# Fitting an antibody to an acidic face of acyl carrier protein

A surface that mixes carboxylates with exposed hydrocarbon poses a chemical problem. Covering the nonpolar groups is favorable, but stripping water from the neighboring charges is costly unless they find new partners. The helices and loops of this site on bacterial acyl carrier protein presented such a surface to an antibody Fv. All structures and binding outcomes described here were computed, and none was measured.

Target sequence: MPTLFERVRDVIVAQLKVKPEEVTPESHLIDDLRADSLDIVDLTIALEEAFSGDAEFEITEEDAENIRTVQDIIDFLREKGVPGD

Starting antibody: VH: EVQLVQSGAEVKKPGESLKISCKGSGYNFSDDAIGWVRQMPGKGLEWMGYIDLKPSHIRYSEKFKVQVTISADKSISTAYLQWSSLKASDTAMYYCARIYFSFDRGYYYDVWGQGTLVTVSS VL: DIVMTQTPLSLSVTPGQPASISCRSSQSLVYSRGITLLHWYLQKPGQSPQLLIYEASKRFSGVPDRFSGSGSGTDFTLKISRVEAEDVGVYYCMQMLQIPFTFGQGTKVEIK

Folding the sequences together gives this model.
Amino acid sequence: MPTLFERVRDVIVAQLKVKPEEVTPESHLIDDLRADSLDIVDLTIALEEAFSGDAEFEITEEDAENIRTVQDIIDFLREKGVPGD
Amino acid sequence: EVQLVQSGAEVKKPGESLKISCKGSGYNFSDDAIGWVRQMPGKGLEWMGYIDLKPSHIRYSEKFKVQVTISADKSISTAYLQWSSLKASDTAMYYCARIYFSFDRGYYYDVWGQGTLVTVSS
Amino acid sequence: DIVMTQTPLSLSVTPGQPASISCRSSQSLVYSRGITLLHWYLQKPGQSPQLLIYEASKRFSGVPDRFSGSGSGTDFTLKISRVEAEDVGVYYCMQMLQIPFTFGQGTKVEIK
């Protein structure tokens, strides 16, 4: 079974068109993965859809302001009830 | 009131350089992106690209990627569209427009500049 | 690239009568459940474009309620319930789902 990190990485790779090896828990969405403002909106929607079977949640503007790294995404999803390692 | 004010009309010759401007006011300039749209005489609208200002990222339509440079100066709330060597086929009206980002799951151009007419002729 | 096709390209309307403009995309513009990245703009003679309808059906601030948008997926319609003289101009649909963002060819609305 894929880990939560691996599931999140796959969404990020698909949305930002980065290489999988660029995506680590410490990767900064903007500084390391080169996301722009449209990319962040796209990514929040993709995350909501990818994890809709695990939990119900919506990523608000306030939430997005506090999400800077891949680990921040993982922590957010766990707080919303997404099962993970 | 959110406004985008563009620089005045330009008459140029082929081979000359040009930089036109789009100054934003009435909002935090760095919060939203600025796009550029071309309208050739008697024709429809063509998207050229945008510059995102937080972070500073630029995206181009492939058609325009090597023809123009998009840039901005955040300290004076101004975006730019620039040619290093104009061609007669660059004769057009050029609009800037703000991309408003809505975390209600969308984005759209909500405010447009008044346009800058660029005429390139021998 | 997503191709946007408008019909008709020109429309002549008696004042007070309804008008309907069609926009068709080469692929679905559904972005998320309940959100479609299809927008309608009006360019009045000698003016810059102005937003009328965003997300297929939402009226932008200050736009009269005689304007309405509908549709989903690939087929979209802008309706003007009673055309007024100030509604003259060229109407464009626009998709913002994929770069390059693309417009329809425009529909010129005139009063006859």
């Amino acid at each position: 079974m894929p880990t939560l990190f691996e599931r999140v990485r796959d969404v990020i790779v698909a949305q930002l068109k980065v290489k999988p090896e660029e995506v680590t828990p410490e990767s900064h969405l903007i500084d390391d993965l080169r996301a722009d403002s449209l990319d962040i909106v796209d990514l929040t929607i993709a995350l909501e859809e990818a994890f809709s079977g695990d939990a119900e949640f919506e990523i608000t503007e306030e939430d997005a302001e506090n999400i800077r790294t891949v680990q921040d995404i993982i922590d957010f999803l766990r707080e919303k009830g997404v099962p993970g390692d | 009131e959110v406004q985008l004010v563009q620089s005045g009309a330009e008459v140029k010759k082929p081979g000359e350089s040009l930089k036109i401007s789009c100054k934003g006011s009435g909002y935090n300039f760095s919060d939203d992106a600025i796009g550029w749209v071309r309208q050739m005489p008697g024709k429809g609208l063509e998207w050229m690209g945008y510059i995102d200002l937080k972070p500073s990222h630029i995206r181009y339509s492939e058609k325009f990627k090597v023809q123009v440079t998009i840039s901005a100066d955040k300290s004076i709330s101004t975006a730019y569209l620039q040619w290093s060597s104009l061609k007669a086929s660059d004769t057009a009206m050029y609009y800037c427009a703000r991309i408003y980002f809505s975390f209600d799951r969308g984005y759209y151009y909500d405010v447009w500049g008044q346009g800058t007419l660029v005429t390139v002729s021998s | 690239d997503i191709v946007m096709t408008q019909t008709p390209l020109s429309l002549s309307v008696t004042p007070g009568q309804p008008a309907s403009i069609s926009c068709r995309s080469s692929q679905s513009l559904v972005y998320s459940r309940g959100i479609t990245l299809l927008h309608w703009y009006l360019q009045k003679p000698g003016q810059s474009p102005q937003l009328l309808i965003y997300e297929a059906s939402k009226r932008f601030s200050g736009v009269p309620d005689r304007f309405s948008g509908s549709g989903s997926g690939t087929d979209f319609t802008l309706k003007i319930s009673r055309v007024e003289a100030e509604d003259v101009g060229v109407y464009y649909c626009m998709q913002m789902l994929q770069i390059p963002f693309t417009f329809g060819q425009g529909t010129k609305v005139e009063i006859k």

Residues were numbered sequentially along each chain, without an antibody numbering scheme. Each variant carried one swap and was compared with the template, meaning the best design up to that point.

## 1. Heavy-chain Tyr50Leu

Carrying heavy-chain Tyr50Leu, the antibody was predicted to bind about as well as the starting template, which was kept. In CDR-H2, the tyrosine had hydrogen-bonded to target Asp36 and rested against Leu38. Leucine cannot make that bond, but its placement was uncertain, so the tolerance went unexplained.

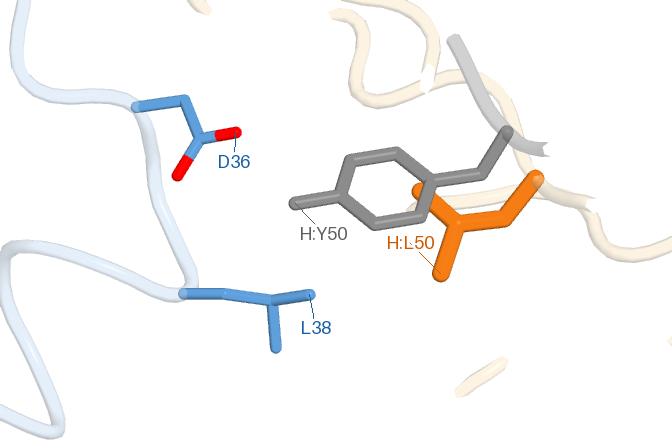
Heavy-chain Tyr50Leu is shown with the old side chain in gray, the new one in orange, and target Asp36 and Leu38 in blue. Throughout, dashed lines are the polar contacts of just the one model drawn; the text counts only contacts that most of the models share.

## 2. Heavy-chain Phe101Trp

Heavy-chain Phe101Trp, when modelled in the template, seemed unfavorable to binding and was dropped. The CDR-H3 phenylalanine had lain against target Ser37 and Leu38. The larger indole may have crowded this spot, although it could not be positioned reliably.

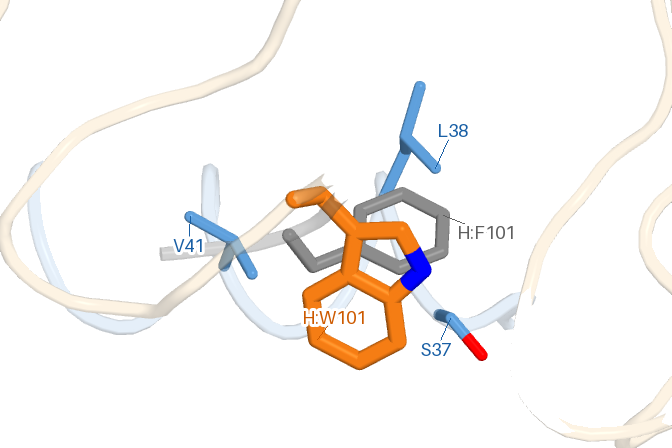
Heavy-chain Phe101Trp is shown beside target Ser37, Leu38 and Val41.

## 3. Heavy-chain Pro55Phe

Heavy-chain Pro55Phe strengthened predicted binding, and the variant became the template. Proline in this CDR-H2 position had touched only target Ile30, whereas phenylalanine also reached Asp36 and Ser37. Heavy-chain Lys54 and His57 each lost a hydrogen bond, and the histidine also lost contact with target Ala35. The ring's broader coverage apparently outweighed those losses.

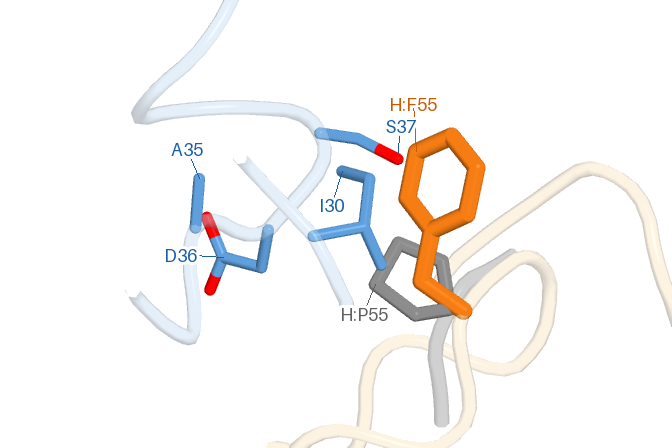
Heavy-chain Pro55Phe is shown with target Ile30, Ala35, Asp36 and Ser37.

## 4. Heavy-chain Arg59Tyr

The heavy-chain Arg59Tyr variant looked like a far worse binder than the template in the prediction, so arginine stayed. From CDR-H2 it had formed salt bridges with target Asp36 and Asp39 and a hydrogen bond to the backbone of Arg34. The tyrosine's position was unclear, but a neutral ring could not balance those carboxylates, which probably explained the loss.

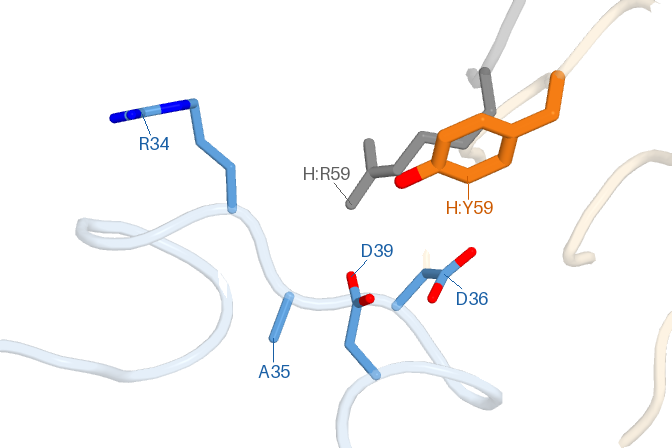
Heavy-chain Arg59Tyr is shown near target Arg34, Asp36 and Asp39.

## 5. Heavy-chain Phe101Ile

With heavy-chain Phe101Ile, the antibody was expected to bind far more strongly than the template, and the swap was carried forward. Isoleucine kept the contact with target Leu38 and gave up Ser37. Meanwhile, heavy-chain Tyr107 gained packing against target Asp42, as did light-chain Phe101 against target Leu38. A smaller, branched side chain may have let its neighbors settle closer to the helix.

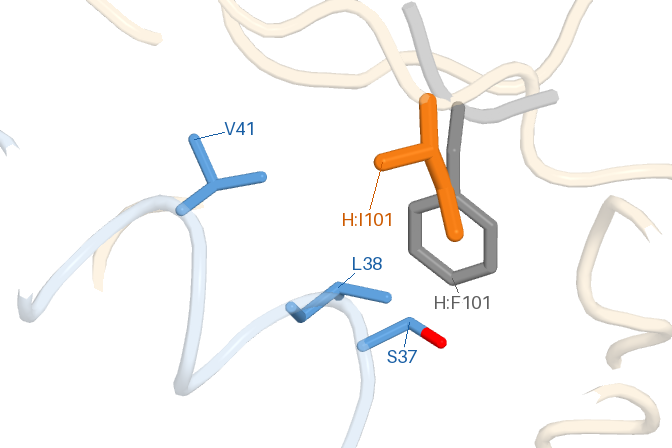
Heavy-chain Phe101Ile is shown beside target Ser37, Leu38 and Val41.

## 6. Heavy-chain Ile101Tyr

Placed in the new template, heavy-chain Ile101Tyr seemed highly unfavorable to computed binding, and isoleucine was retained. Tyrosine touched target Ser37 and Val41 but left Leu38. Together with the phenylalanine and tryptophan results, this suggested a space better suited to a compact aliphatic group than to an aromatic ring.

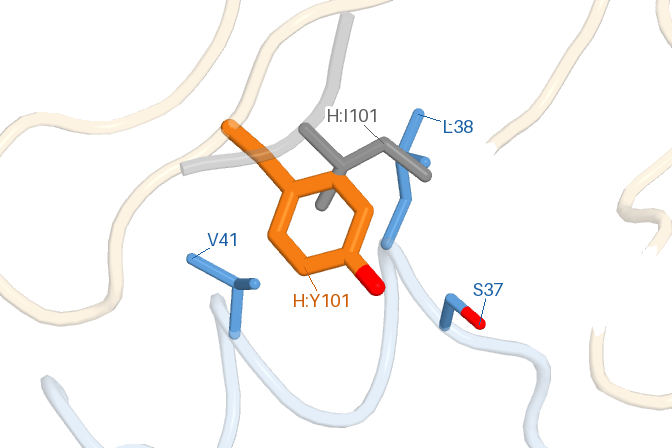
Heavy-chain Ile101Tyr is shown with target Ser37, Leu38 and Val41.

## 7. Heavy-chain Phe103Leu

Heavy-chain Phe103Leu left predicted binding essentially unchanged, and the template stood. The CDR-H3 ring had spread over target Ile40, Val41, Thr44, Glu61 and Ala64. Leucine no longer reached Ile40 or Ala64, but heavy-chain Ile101 and Tyr107 picked up contacts with target Ser37 and Val41, respectively. Either these compensated or the ring's extra reach had been worth little.

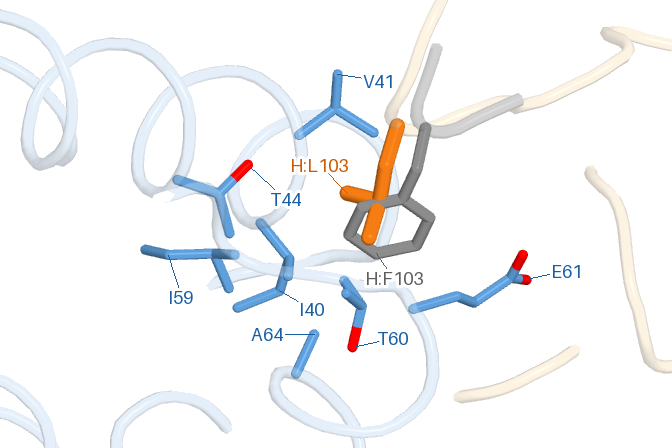
Heavy-chain Phe103Leu is shown among target Ile40, Val41, Thr44, Glu61 and Ala64.

## 8. Heavy-chain His57Met

As modelled, the heavy-chain His57Met variant looked neither better nor worse than the template and was not adopted. The CDR-H2 histidine had touched target Ile30, Arg34 and Asp36 and hydrogen-bonded to the backbones of Arg34 and Ala35. Methionine lay along target Arg34, Ala35 and Asp36 without those bonds, suggesting that they were dispensable.

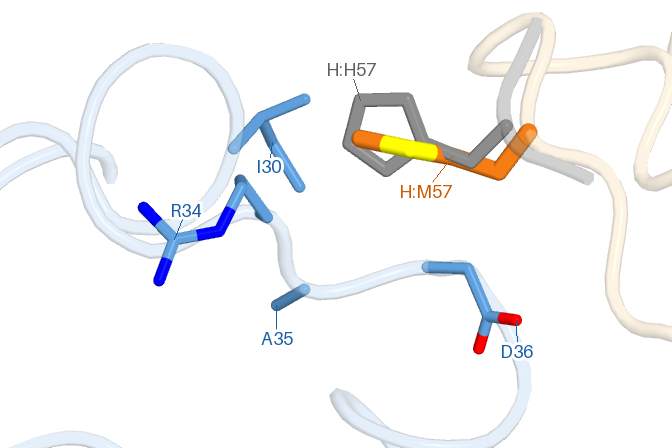
Heavy-chain His57Met is shown beside target Ile30, Arg34, Ala35 and Asp36.

## 9. Heavy-chain His57Val

Carrying heavy-chain His57Val, the antibody was predicted to bind much like the template, so histidine remained. Valine touched only target Asp36, while light-chain Arg33 gained a backbone hydrogen bond to target Glu49. The histidine's own bonds may have added little because water could satisfy the same groups in its absence.

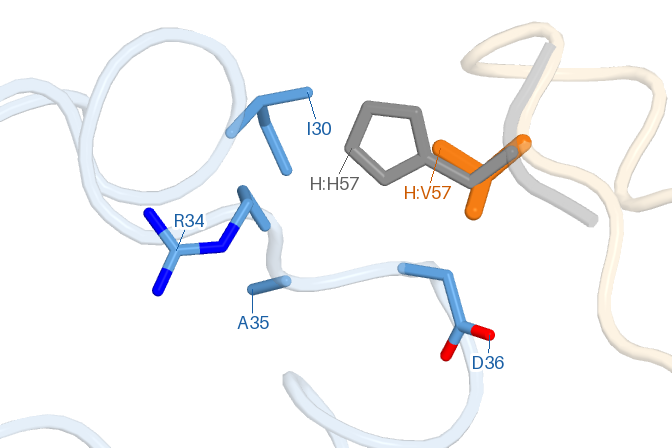
Heavy-chain His57Val is shown near target Ile30, Arg34, Ala35 and Asp36.

## 10. Heavy-chain Ala33Ile

Heavy-chain Ala33Ile appeared favorable to binding when modelled, and it entered the template. The CDR-H1 alanine had made no consistent contact, whereas isoleucine reached target Leu38, plausibly filling a nonpolar gap. Shifts elsewhere may also have contributed: heavy-chain Ile101 and Arg105 now met target Val41, and the arginine hydrogen-bonded to target Thr44, although heavy-chain Phe103 lost target Val41 and Glu61.

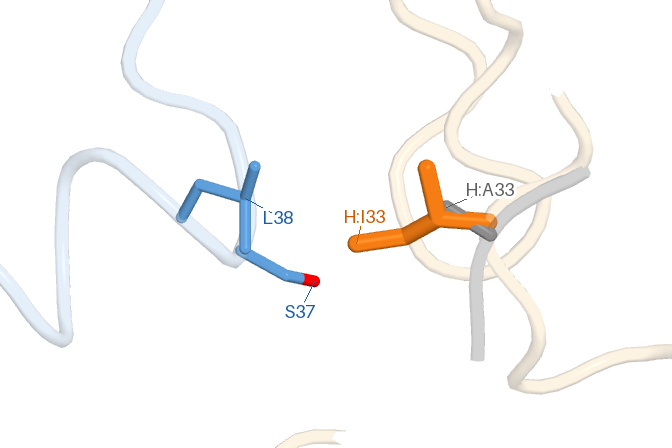
Heavy-chain Ala33Ile is shown with target Ser37 and Leu38.

## 11. Light-chain Tyr31Arg

Light-chain Tyr31Arg left computed binding about the same and was not kept. The CDR-L1 tyrosine had hydrogen-bonded to target Asp42 and leaned on Ile45. Arginine formed a salt bridge with the same aspartate and preserved the Ile45 contact. Both side chains apparently did the same job, so added positive charge brought no automatic benefit, even on an acidic target.

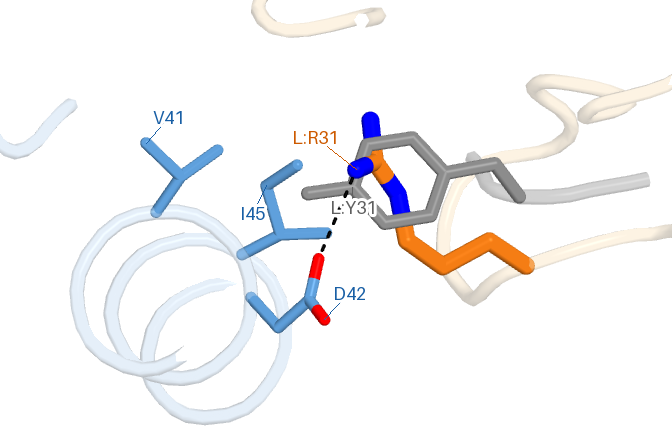
Light-chain Tyr31Arg is shown beside target Val41, Asp42 and Ile45.

## 12. Heavy-chain Arg105Met

The heavy-chain Arg105Met variant looked like a worse binder than the template in the model and was set aside. The CDR-H3 arginine had lain across target Val41 and Ile45, hydrogen-bonded to Thr44, and formed salt bridges with Glu48 and Glu58. Methionine made no lasting contact, suggesting that a long side chain needed its charged tip to hold it there.

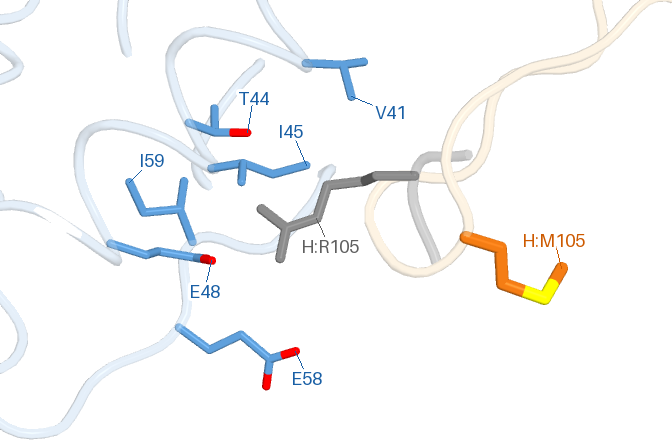
Heavy-chain Arg105Met is shown among target Val41, Thr44, Ile45, Glu48 and Glu58.

## 13. Heavy-chain Asp52Leu

With heavy-chain Asp52Leu, the antibody was expected to bind far more weakly than the template, so aspartate stayed. This CDR-H2 carboxylate had sat near the like charge of target Asp36, but it had also hydrogen-bonded to both the backbone and side chain of Ser37. Leucine kept only the Asp36 contact, and heavy-chain Phe55 and His57 lost some packing. The hydrogen bonds probably mattered more than any relief from repulsion.

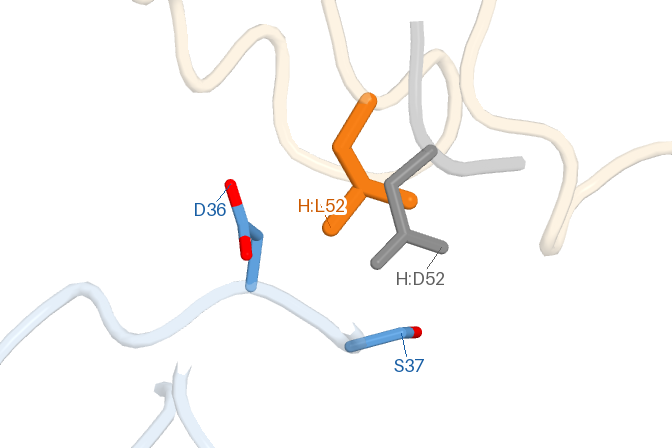
Heavy-chain Asp52Leu is shown with target Asp36 and Ser37.

## 14. Heavy-chain Ile33Trp

Heavy-chain Ile33Trp seemed strongly unfavorable to predicted binding and was discarded. Isoleucine had fitted against target Leu38, but no dependable placement emerged for tryptophan. Overfilling of the space was therefore a plausible but unconfirmed explanation.

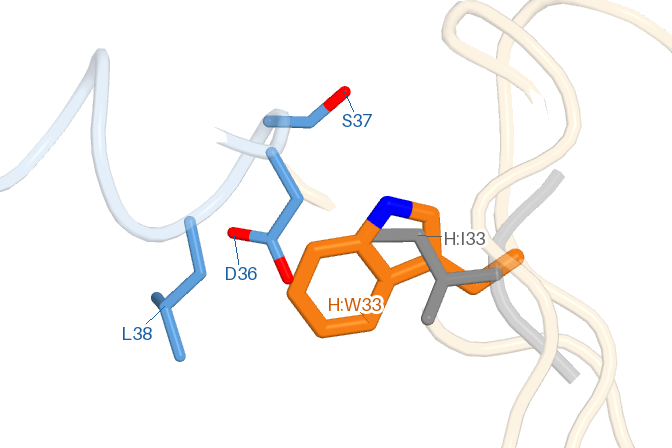
Heavy-chain Ile33Trp is shown near target Asp36, Ser37 and Leu38.

## 15. Heavy-chain Tyr107Thr

Heavy-chain Tyr107Thr greatly weakened modelled binding, and tyrosine was retained in this CDR-H3 position. Threonine still touched target Leu38 but lost the hydrogen bond to Asp42, presumably because its hydroxyl could not reach. Heavy-chain Arg105 also lost its interactions with target Thr44, Ile45 and Glu48, so the tyrosine may have helped position the loop.

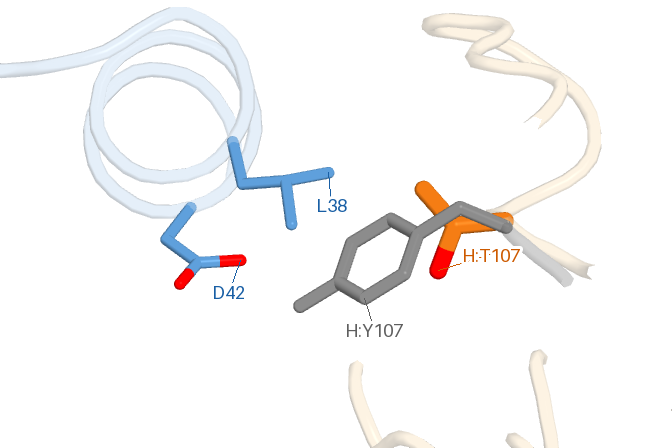
Heavy-chain Tyr107Thr is shown beside target Leu38 and Asp42.

## 16. Heavy-chain Arg105Gly

In the prediction, the heavy-chain Arg105Gly variant looked like a weaker binder than the template, which again kept arginine. Glycine only grazed target Val41 and Ile45 and offered no partner to Thr44, Glu48 or Glu58. As with methionine, the missing guanidinium group was the likely cause.

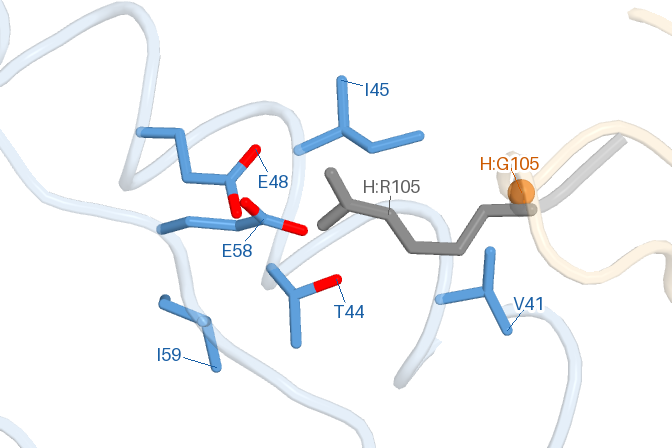
Heavy-chain Arg105Gly is shown with target Val41, Thr44, Ile45, Glu48 and Glu58.

## 17. Heavy-chain His57Phe

Carrying heavy-chain His57Phe, the antibody was predicted to bind much as the template did, and the swap was not taken up. Phenylalanine covered target Ile30, Arg34, Ala35 and Asp36 without the histidine's hydrogen bonds. Like methionine and valine, it pointed to a permissive position.

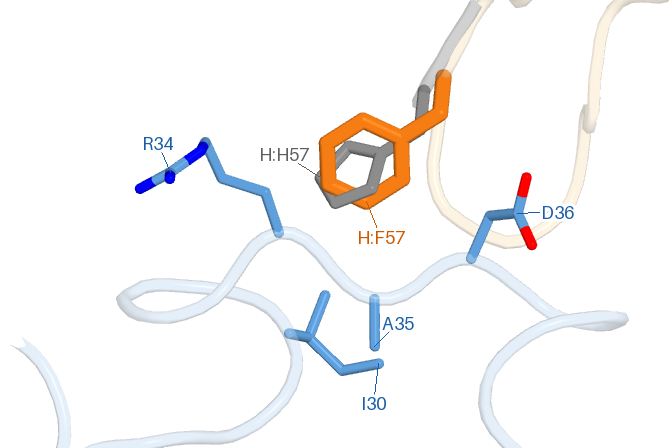
Heavy-chain His57Phe is shown beside target Ile30, Arg34, Ala35 and Asp36.

## 18. Heavy-chain Ile33Thr

Heavy-chain Ile33Thr, placed in the template, appeared unfavorable to computed binding, so isoleucine remained. Where isoleucine had packed against target Leu38, threonine merely brushed that residue and Ser37. Heavy-chain Arg105 also lost its contacts with target Val41 and Thr44. Although branched like isoleucine, threonine was probably too short and polar for this space.

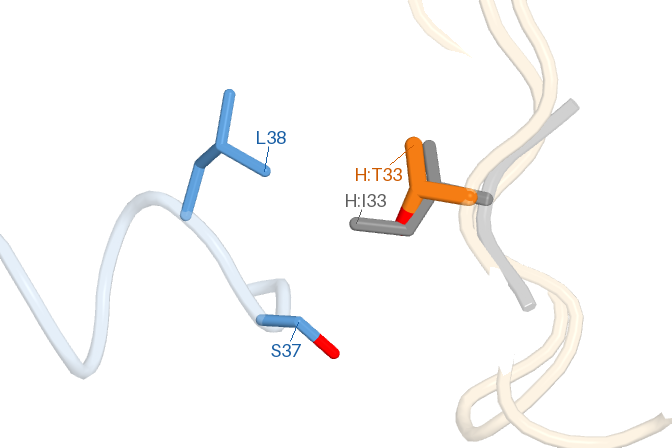
Heavy-chain Ile33Thr is shown with target Ser37 and Leu38.

## The resulting design and the target's preferences

The best design combined heavy-chain Ala33Ile, Pro55Phe and Phe101Ile with an unchanged light chain. It was predicted to bind far better than the starting antibody, and its interface was modelled with confidence.

Final antibody: VH: EVQLVQSGAEVKKPGESLKISCKGSGYNFSDDIIGWVRQMPGKGLEWMGYIDLKFSHIRYSEKFKVQVTISADKSISTAYLQWSSLKASDTAMYYCARIYISFDRGYYYDVWGQGTLVTVSS VL: DIVMTQTPLSLSVTPGQPASISCRSSQSLVYSRGITLLHWYLQKPGQSPQLLIYEASKRFSGVPDRFSGSGSGTDFTLKISRVEAEDVGVYYCMQMLQIPFTFGQGTKVEIK

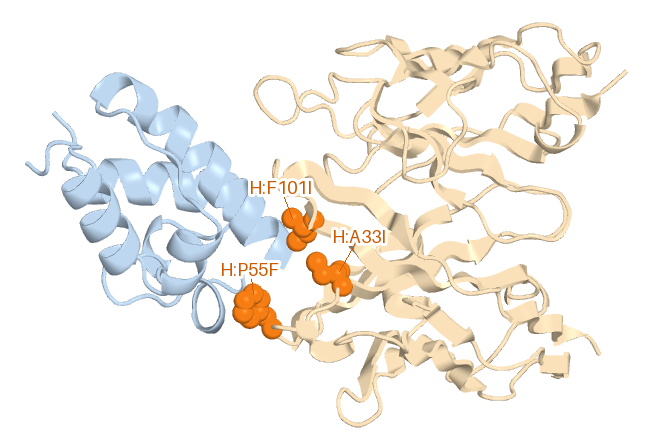
The whole complex is shown with the target in pale blue, the antibody in pale orange, and the side chains that differ from the start as orange spheres.

The predictions favored a closely fitted nonpolar enclosure around target Leu38, with isoleucine at heavy-chain positions 33 and 101. Alanine and threonine seemed too small at 33, and every aromatic residue tried at either position fared worse than isoleucine. A ring was preferred over proline at heavy-chain position 55, where it spanned target Ile30, Asp36 and Ser37.

Around that center, the predictions favored well-placed polar partners: heavy-chain Arg59 for target Asp36 and Asp39, heavy-chain Arg105 for target Glu48 and Glu58, heavy-chain Asp52 for target Ser37, and heavy-chain Tyr107 for target Asp42. Heavy-chain positions 50, 57 and 103 and light-chain position 31 tolerated the swaps tried without benefiting. The designs expected to bind best thus surrounded the target's leucine with medium-sized aliphatic groups, avoided overfilling that space, and kept these salt bridges and hydrogen bonds, even where one brought like charges close together.